A binder for this HIT domain-containing protein had to meet two chemical demands at once. The site mixed nonpolar side chains from strands with loops bearing acidic, basic and aromatic groups, so covering hydrophobic surface also meant accommodating charges that would otherwise face water.

The target sequence was: MSAHEHVAANELAFAVRDANPVTPGHSLVIPRREVATWFEATPEEQVAIMALVTEVKDGLEAELHPDGWNVGINVGAAGGQTVFHLHVHLIPRFHGDSAQPGGDLRGPIPGRGHHPPAG

The starting design, a 92-residue minibinder, was: SEEEEAFEFKALQGMAEIAQALAVPISGDELNAAAQQIIEEFPDDMEAILRGFAEYLVENYGEQPGFFERFRRFVEENPRFAFLREVLERNQ

Predicted structure:
């Protein structure tokens, strides 16, 4: 039993650190019930998940002082889902952590998520 | 328990990672059903679970062209999964 795998929980959800983090503190928030996608979760589960995202974010803010965040969900194989138990990604962001403009939620398809050049 | 829930999700992640790397056409339902059975057998041993799943994939998908080459590459490229080499060696 690992003392470091569980980050937080509430009545309907729990959180863990991602096994392959993209940044320090990358966490997953997961409903306790085995449900595959966000759209199959109950409204109560959706609320509990997002409340826990905020709770985990506050702890990571105090621990790591990130410069920003991504919160996101892959739904279905075409959306990049590989584990069919719903999980919400909470990814701390730090200035300079991406070498390319596609370091945001517009970039899940390479070459199509470009922000206009600043000049 | 919350620790059991976290462990089970982590096992699913590892299993999905293996299945994806080996290019196995396993559905989410089949993956979840296999996970339920294997985790029940080894409820607190991640390596045993992932080894059991690798054996499951060999048994059910090992005849696919290129399966063992992809398996070997996966093990070689991912130190986290080096312990799966024994499954590869037993089935070649």
């Amino acid at each position: 039993m690992s003392a470091h795998e569980h980050v937080a929980a509430n009545e309907l959800a729990f959180a863990v650190r991602d096994a392959n983090p993209v940044t320090p503190g990358h966490s997953l928030v997961i409903p306790r019930r085995e449900v595959a996608t966000w759209f199959e979760a109950t409204p109560e589960e959706q609320v509990a998940i997002m409340a826990l995202v905020t709770e985990v974010k506050d702890g990571l803010e105090a621990e790591l002082h990130p410069d920003g965040w991504n919160v996101g969900i892959n739904v279905g194989a075409a959306g990049g889902q590989t584990v069919f138990h719903l999980h919400v990604h909470l990814i701390p962001r730090f200035h300079g952590d991406s070498a390319q403009p596609g370091g945001d939620l517009r970039g899940p398809i390479p070459g199509r998520g470009h922000h206009p050049p600043a000049g | 328990s919350e620790e059991e829930e976290a462990f089970e999700f982590k096992a699913l992640q590892g299993m999905a990672e293996i299945a994806q790397a080996l290019a196995v056409p396993i559905s989410g339902d089949e993956l979840n059903a296999a996970a339920q059975q294997i985790i029940e057998e080894f409820p607190d041993d991640m390596e045993a679970i992932l080894r059991g799943f690798a054996e499951y994939l060999v048994e059910n998908y090992g005849e696919q062209p290129g399966f063992f080459e992809r398996f070997r590459r996966f093990v070689e490229e991912n130190p986290r999964f080096a312990f799966l080499r024994e499954v590869l060696e037993r089935n070649q």

All structures and binding effects described here were computed, and nothing was measured. The starting binder met the target mainly through its first helix. Each round altered the current lead, the best design up to that point, and was compared with it.

Round 1 combined G28I and N32Y, and the predicted effect was negative. In binder helix 2, Gly28 had grazed target Phe84, and Asn32 had grazed target Glu34 and Phe84. The variant could not be placed reliably on the target. Added bulk may have crowded this edge, but neither change was tested alone.

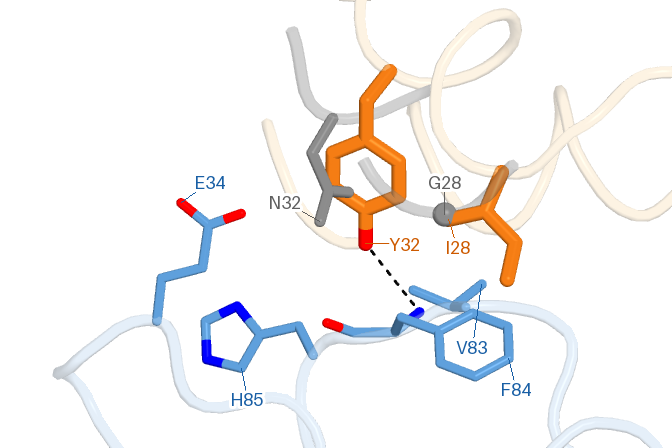
Changes G28I and N32Y are shown with old side chains in gray, new ones in orange, and target Glu34, Val83, Phe84 and His85 in blue. Only one of the repeated predictions is pictured each time, with dashes for its possible hydrogen bonds; the text follows the consensus of the predictions, so the two can differ.

In round 2, E2T was favored by the calculation and entered the current lead. Near the start of helix 1, Glu2 had rested against target His6 and Ala9 and formed a salt bridge with Arg32. Threonine kept the His6 contact and hydrogen-bonded to Arg32, while binder Ala6 and Phe9 gained contact with target Phe14. The shorter side chain perhaps let the helix settle more snugly.

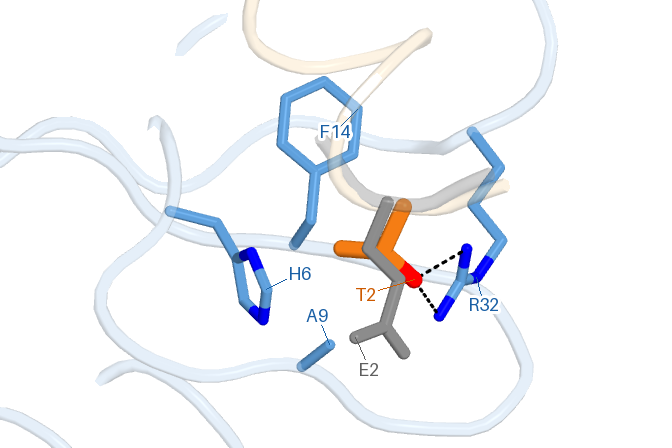
E2T is shown with target His6, Ala9, Phe14 and Arg32.

Round 3 tried F9M, with a strongly negative predicted effect. From helix 1, the Phe9 ring had reached target Phe14, Leu28, Ile30, Val83, His85 and His87. Methionine retained only Ile30, Val83 and His85, and binder Arg80 lost its hydrogen bond to target Asn20. A slender, flexible chain apparently could not fill this pocket as a broad ring did.

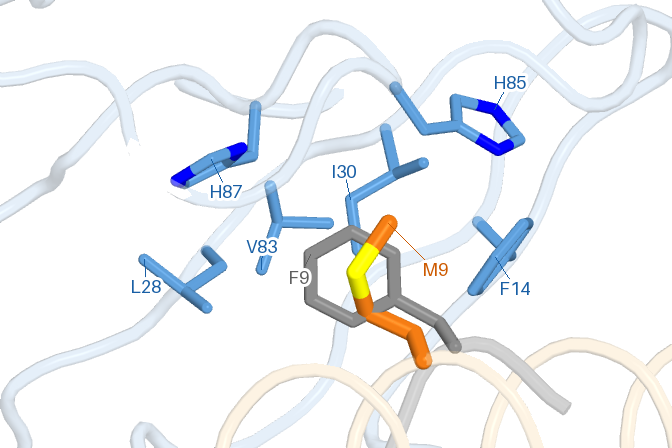
F9M is shown among target Phe14, Leu28, Ile30, Val83, His85 and His87.

For L12Q and A16S in round 4, the predicted effect was about neutral, and neither was kept. On helix 1, position 12 traded packing against target Val83 for a hydrogen bond to Glu34. Ala16 had only brushed target Thr82 and Val83, whereas serine hydrogen-bonded to the Thr82 backbone. The new bonds may merely have repaid the lost packing and the cost of removing water from polar groups.

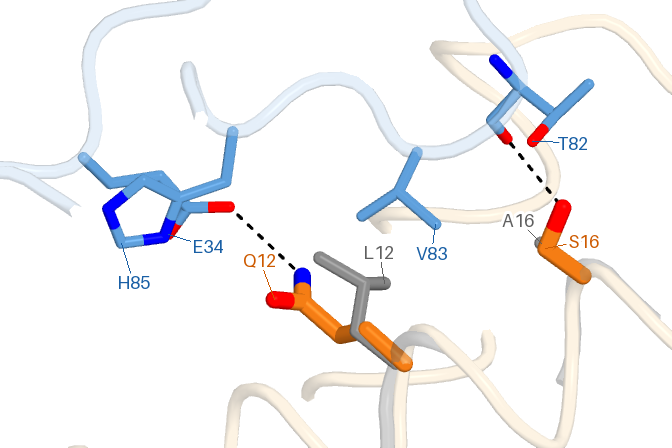
L12Q and A16S appear with target Glu34, Thr82, Val83 and His85.

E5I, in round 5, was disfavored by the calculation. Binder Glu5, in helix 1, had lain against target Phe14 and Arg32 while pairing with the arginine's charge. Isoleucine preserved that packing without the salt bridge, and binder Phe9 lost touch with target Phe14. The charge therefore seemed to matter.

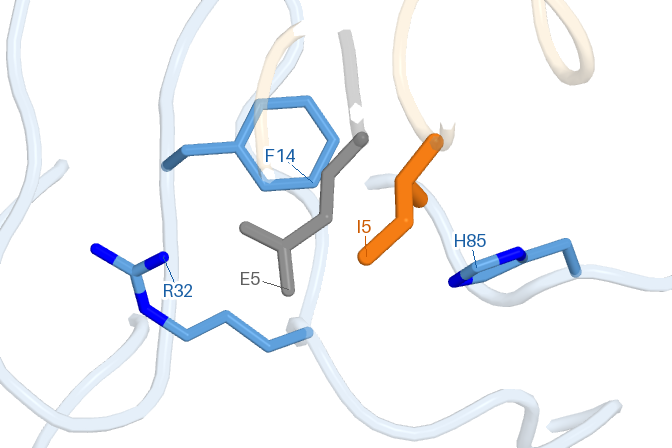
E5I is shown beside target Phe14, Arg32 and His85.

Round 6 introduced A6K and F9K, which together were strongly disfavored by the calculation. Binder Ala6 had fitted against target Glu5, His6 and Phe14, one helical turn from Phe9 in its pocket. No dependable binding arrangement emerged for the variant. Burying lysine's charge is costly and was a plausible cause, although the two changes could not be separated.

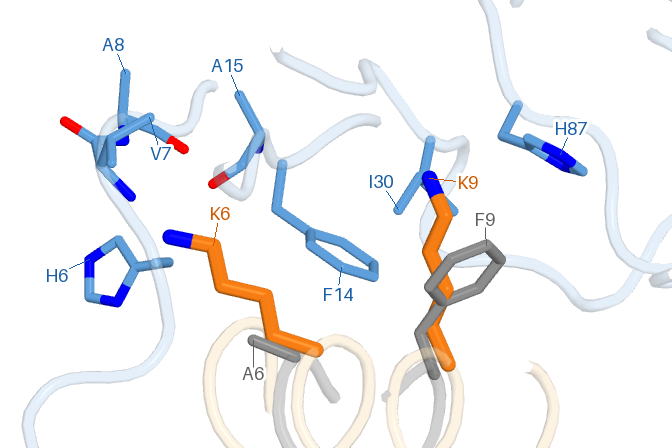
The A6K and F9K variant is laid onto the earlier design's pose, with target residues including His6, Phe14, Ile30 and His87.

Round 7 paired E5Y with M46W, and the predicted effect was negative. Tyrosine still packed against target Phe14 and Arg32 but offered no salt bridge, and binder Glu17 lost its hydrogen bond to target Asn20. Position 46, in helix 3, had no consistent target contact before or after, which made the missing carboxylate the likelier explanation.

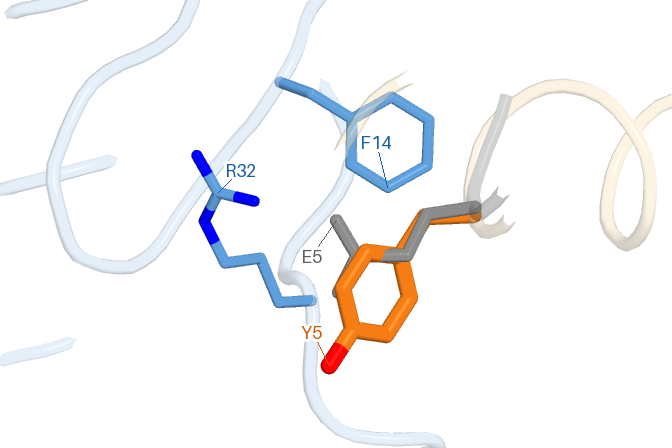
E5Y is shown with target Phe14 and Arg32.

The change in round 8, A16Q, was disfavored by the calculation. Glutamine packed against target Thr82 and Val83, which alanine had scarcely reached. The added contact did not explain the result, though a long polar side chain may have fitted awkwardly so near this loop.

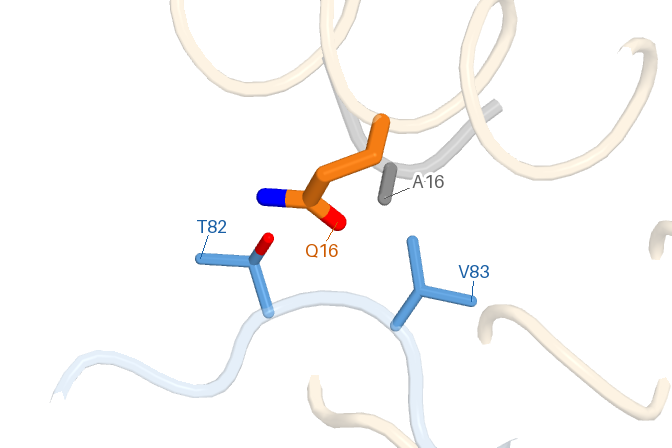
A16Q appears beside target Thr82 and Val83.

In round 9, E5K and F7K had a negative predicted effect. Binder Lys5 kept contact with target Phe14 but lost both packing and the salt bridge with Arg32, whose charge it now shared. Binder position 7 lay against target Glu5 both before and after. The outcome again suggested a preference for an acid at binder position 5, although F7K could have contributed.

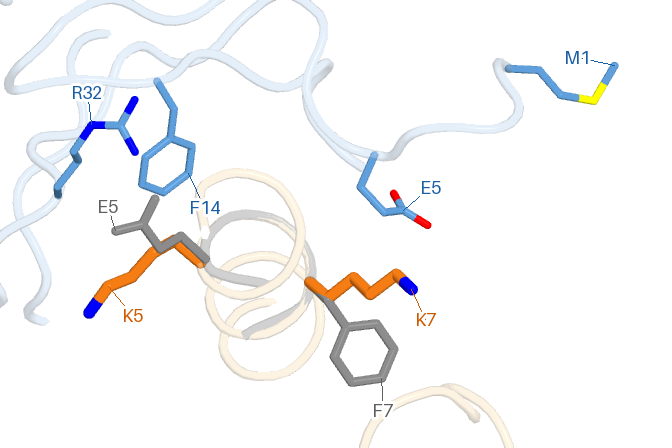
E5K and F7K are shown with target Met1, Glu5, Phe14 and Arg32.

Round 10 tested Q36R, whose predicted effect was positive, and the change was carried forward. Gln36, in helix 2, had made no lasting contact with the target. Arginine formed a salt bridge with target Glu34, its length and charge presumably letting it engage an acid that glutamine had missed.

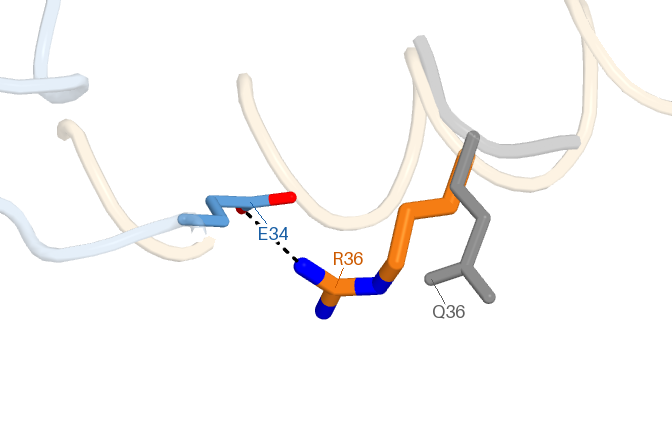
Q36R is shown with target Glu34.

E4L and N32L, in round 11, were strongly disfavored by the calculation. Binder position 4, previously without a stable contact, now touched target His85 and made a hydrogen bond between its backbone and that of target Arg32. Leu32, however, gave up the hydrogen bond that Asn32 made to the target Phe84 backbone in the current lead. Binder Thr2 also lost its bond to target Arg32, and Phe9 its contact with target Phe14, suggesting that the pair had shifted helix 1.

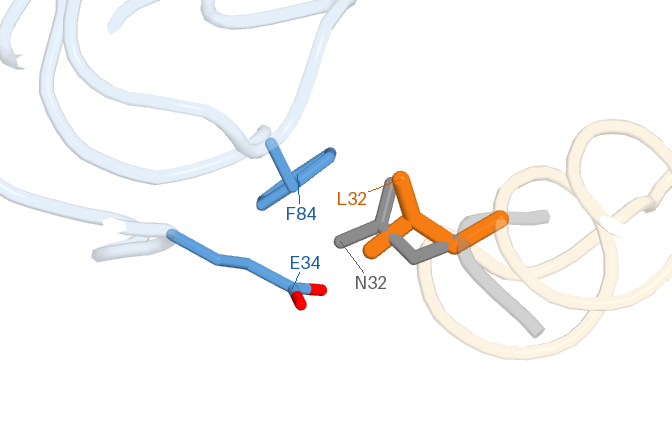
N32L appears with target Glu34 and Phe84.

With T2L in round 12, the predicted effect was negative. Binder Thr2 had touched target His6 and Phe14 and hydrogen-bonded to Arg32. Leucine packed against all three, and Ala9 too, but could not make that bond. Since threonine had also outranked glutamate, a compact polar residue seemed to suit this position.

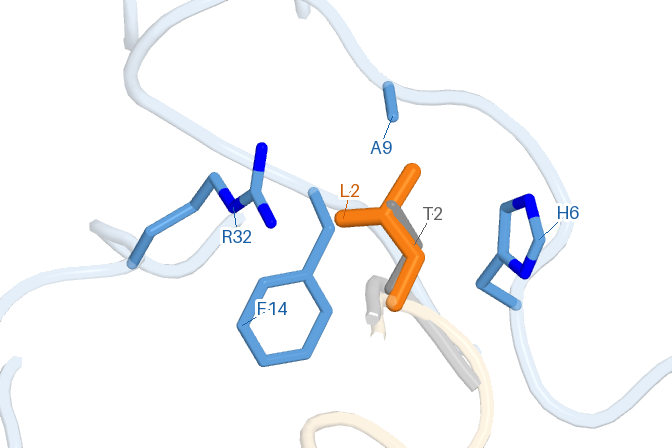
T2L is shown with target His6, Ala9, Phe14 and Arg32.

Round 13 combined L12R and G14F, which were favored by the calculation and joined the current lead. On helix 1, position 12 exchanged packing against target Val83 for a salt bridge with Glu34. Binder Phe14 reached target Met1 and Ala19, where glycine had made no persistent contact. Together these gains apparently outweighed the loss of the salt bridge from binder Lys10 to target Glu5 and the approach of binder Glu8 to the like-charged Glu34.

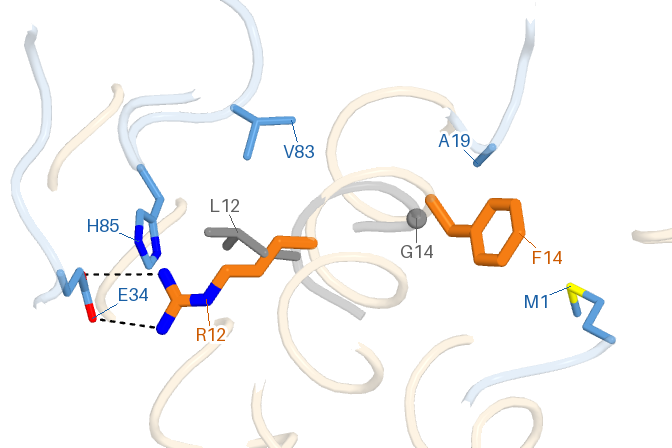
L12R and G14F appear with target Met1, Ala19, Glu34, Val83 and His85.

In round 14, L31Q and L50D gave a positive predicted effect, and both were retained. Leu31, in helix 2, had only skimmed target Thr82, whereas glutamine hydrogen-bonded to its backbone. In helix 3, position 50 lost a marginal contact with target Met1. Binder Met46 also left Met1, and Arg80 lost its bond to target Asn20. Satisfying a backbone polar group may have supplied the benefit, but the changes were not tested separately.

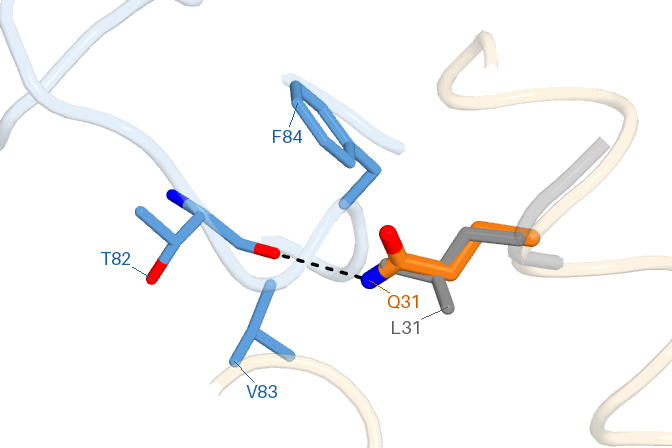
L31Q is shown with target Thr82, Val83 and Phe84.

Round 15 tried A16H, and the predicted effect was strongly negative. Histidine kept alanine's packing against target Thr82 and added a hydrogen bond to its backbone. However, binder Gln13 and Glu17 lost their hydrogen bonds to target Asp18 and Asn20, and binder Gln20 parted from Thr82. The bulky ring probably displaced this stretch of helix 1.

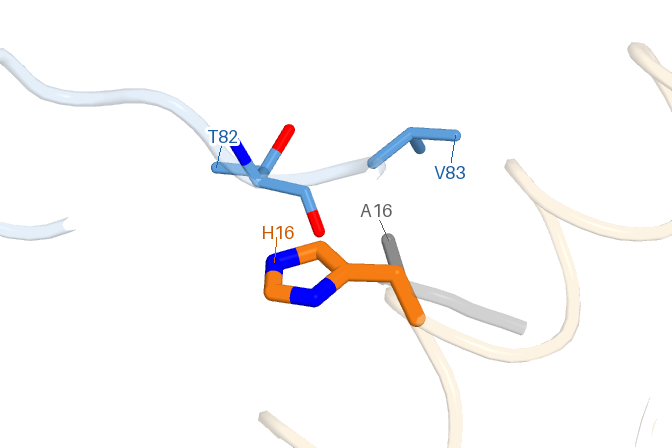
A16H is shown beside target Thr82 and Val83.

F9L and F83R, in round 16, were strongly disfavored by the calculation. Of the target pocket around binder Phe9, leucine reached only Ile30, and binder Gln13 lost its bond to target Asp18. Position 83, in helix 5, had no regular target contact in either form. An underfilled pocket was the likely cause, as with methionine, though F83R might also have affected the fold.

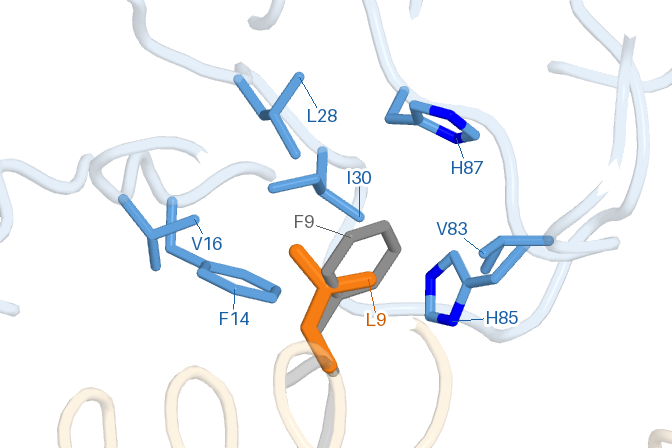
F9L is shown among target Phe14, Val16, Leu28, Ile30, Val83, His85 and His87.

The best design overall came from round 14 and carried E2T, L12R, G14F, L31Q, Q36R and L50D. It was strongly favored over the start by the calculation, and its interface was predicted with confidence.

Its sequence was: STEEEAFEFKARQFMAEIAQALAVPISGDEQNAAARQIIEEFPDDMEAIDRGFAEYLVENYGEQPGFFERFRRFVEENPRFAFLREVLERNQ

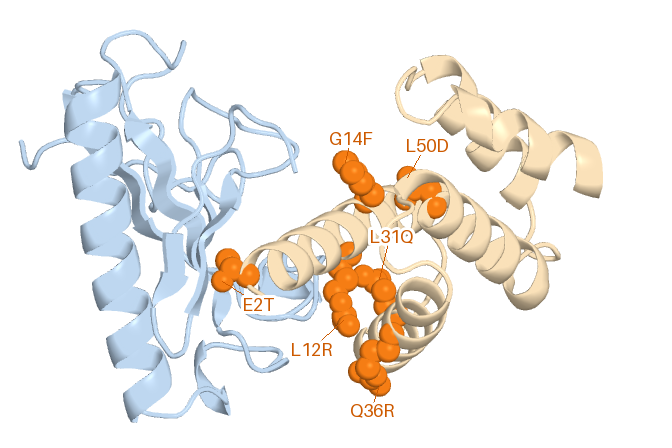
The final complex is shown with the target in pale blue, the binder in pale orange and the side chains that differ from the start as orange spheres.

The predictions favored an interface carried by helix 1, with the aromatic ring of binder Phe9 filling the pocket formed by target Phe14, Leu28, Ile30, Val83, His85 and His87. Along that helix they preferred an acid at position 5 facing target Arg32, a compact polar residue at position 2, and a small one at position 16 beside target Thr82. Binder Gln13 and Glu17 supplied hydrogen bonds to target Asp18 and Asn20.

Around this core, the predictions favored arginine at binder position 36, opposite target Glu34. Binder Arg12 near the same acid, Phe14 against target Ala19, and Gln31 bonded to the target Thr82 backbone were also favored, though only within paired changes. The changes to avoid were a nonaromatic side chain at position 9, loss of the acid at position 5, bulk at position 16 and, less certainly, a larger hydrophobic replacement for Asn32. Extra local contact was a poor guide unless the rest of the modelled interface held with it.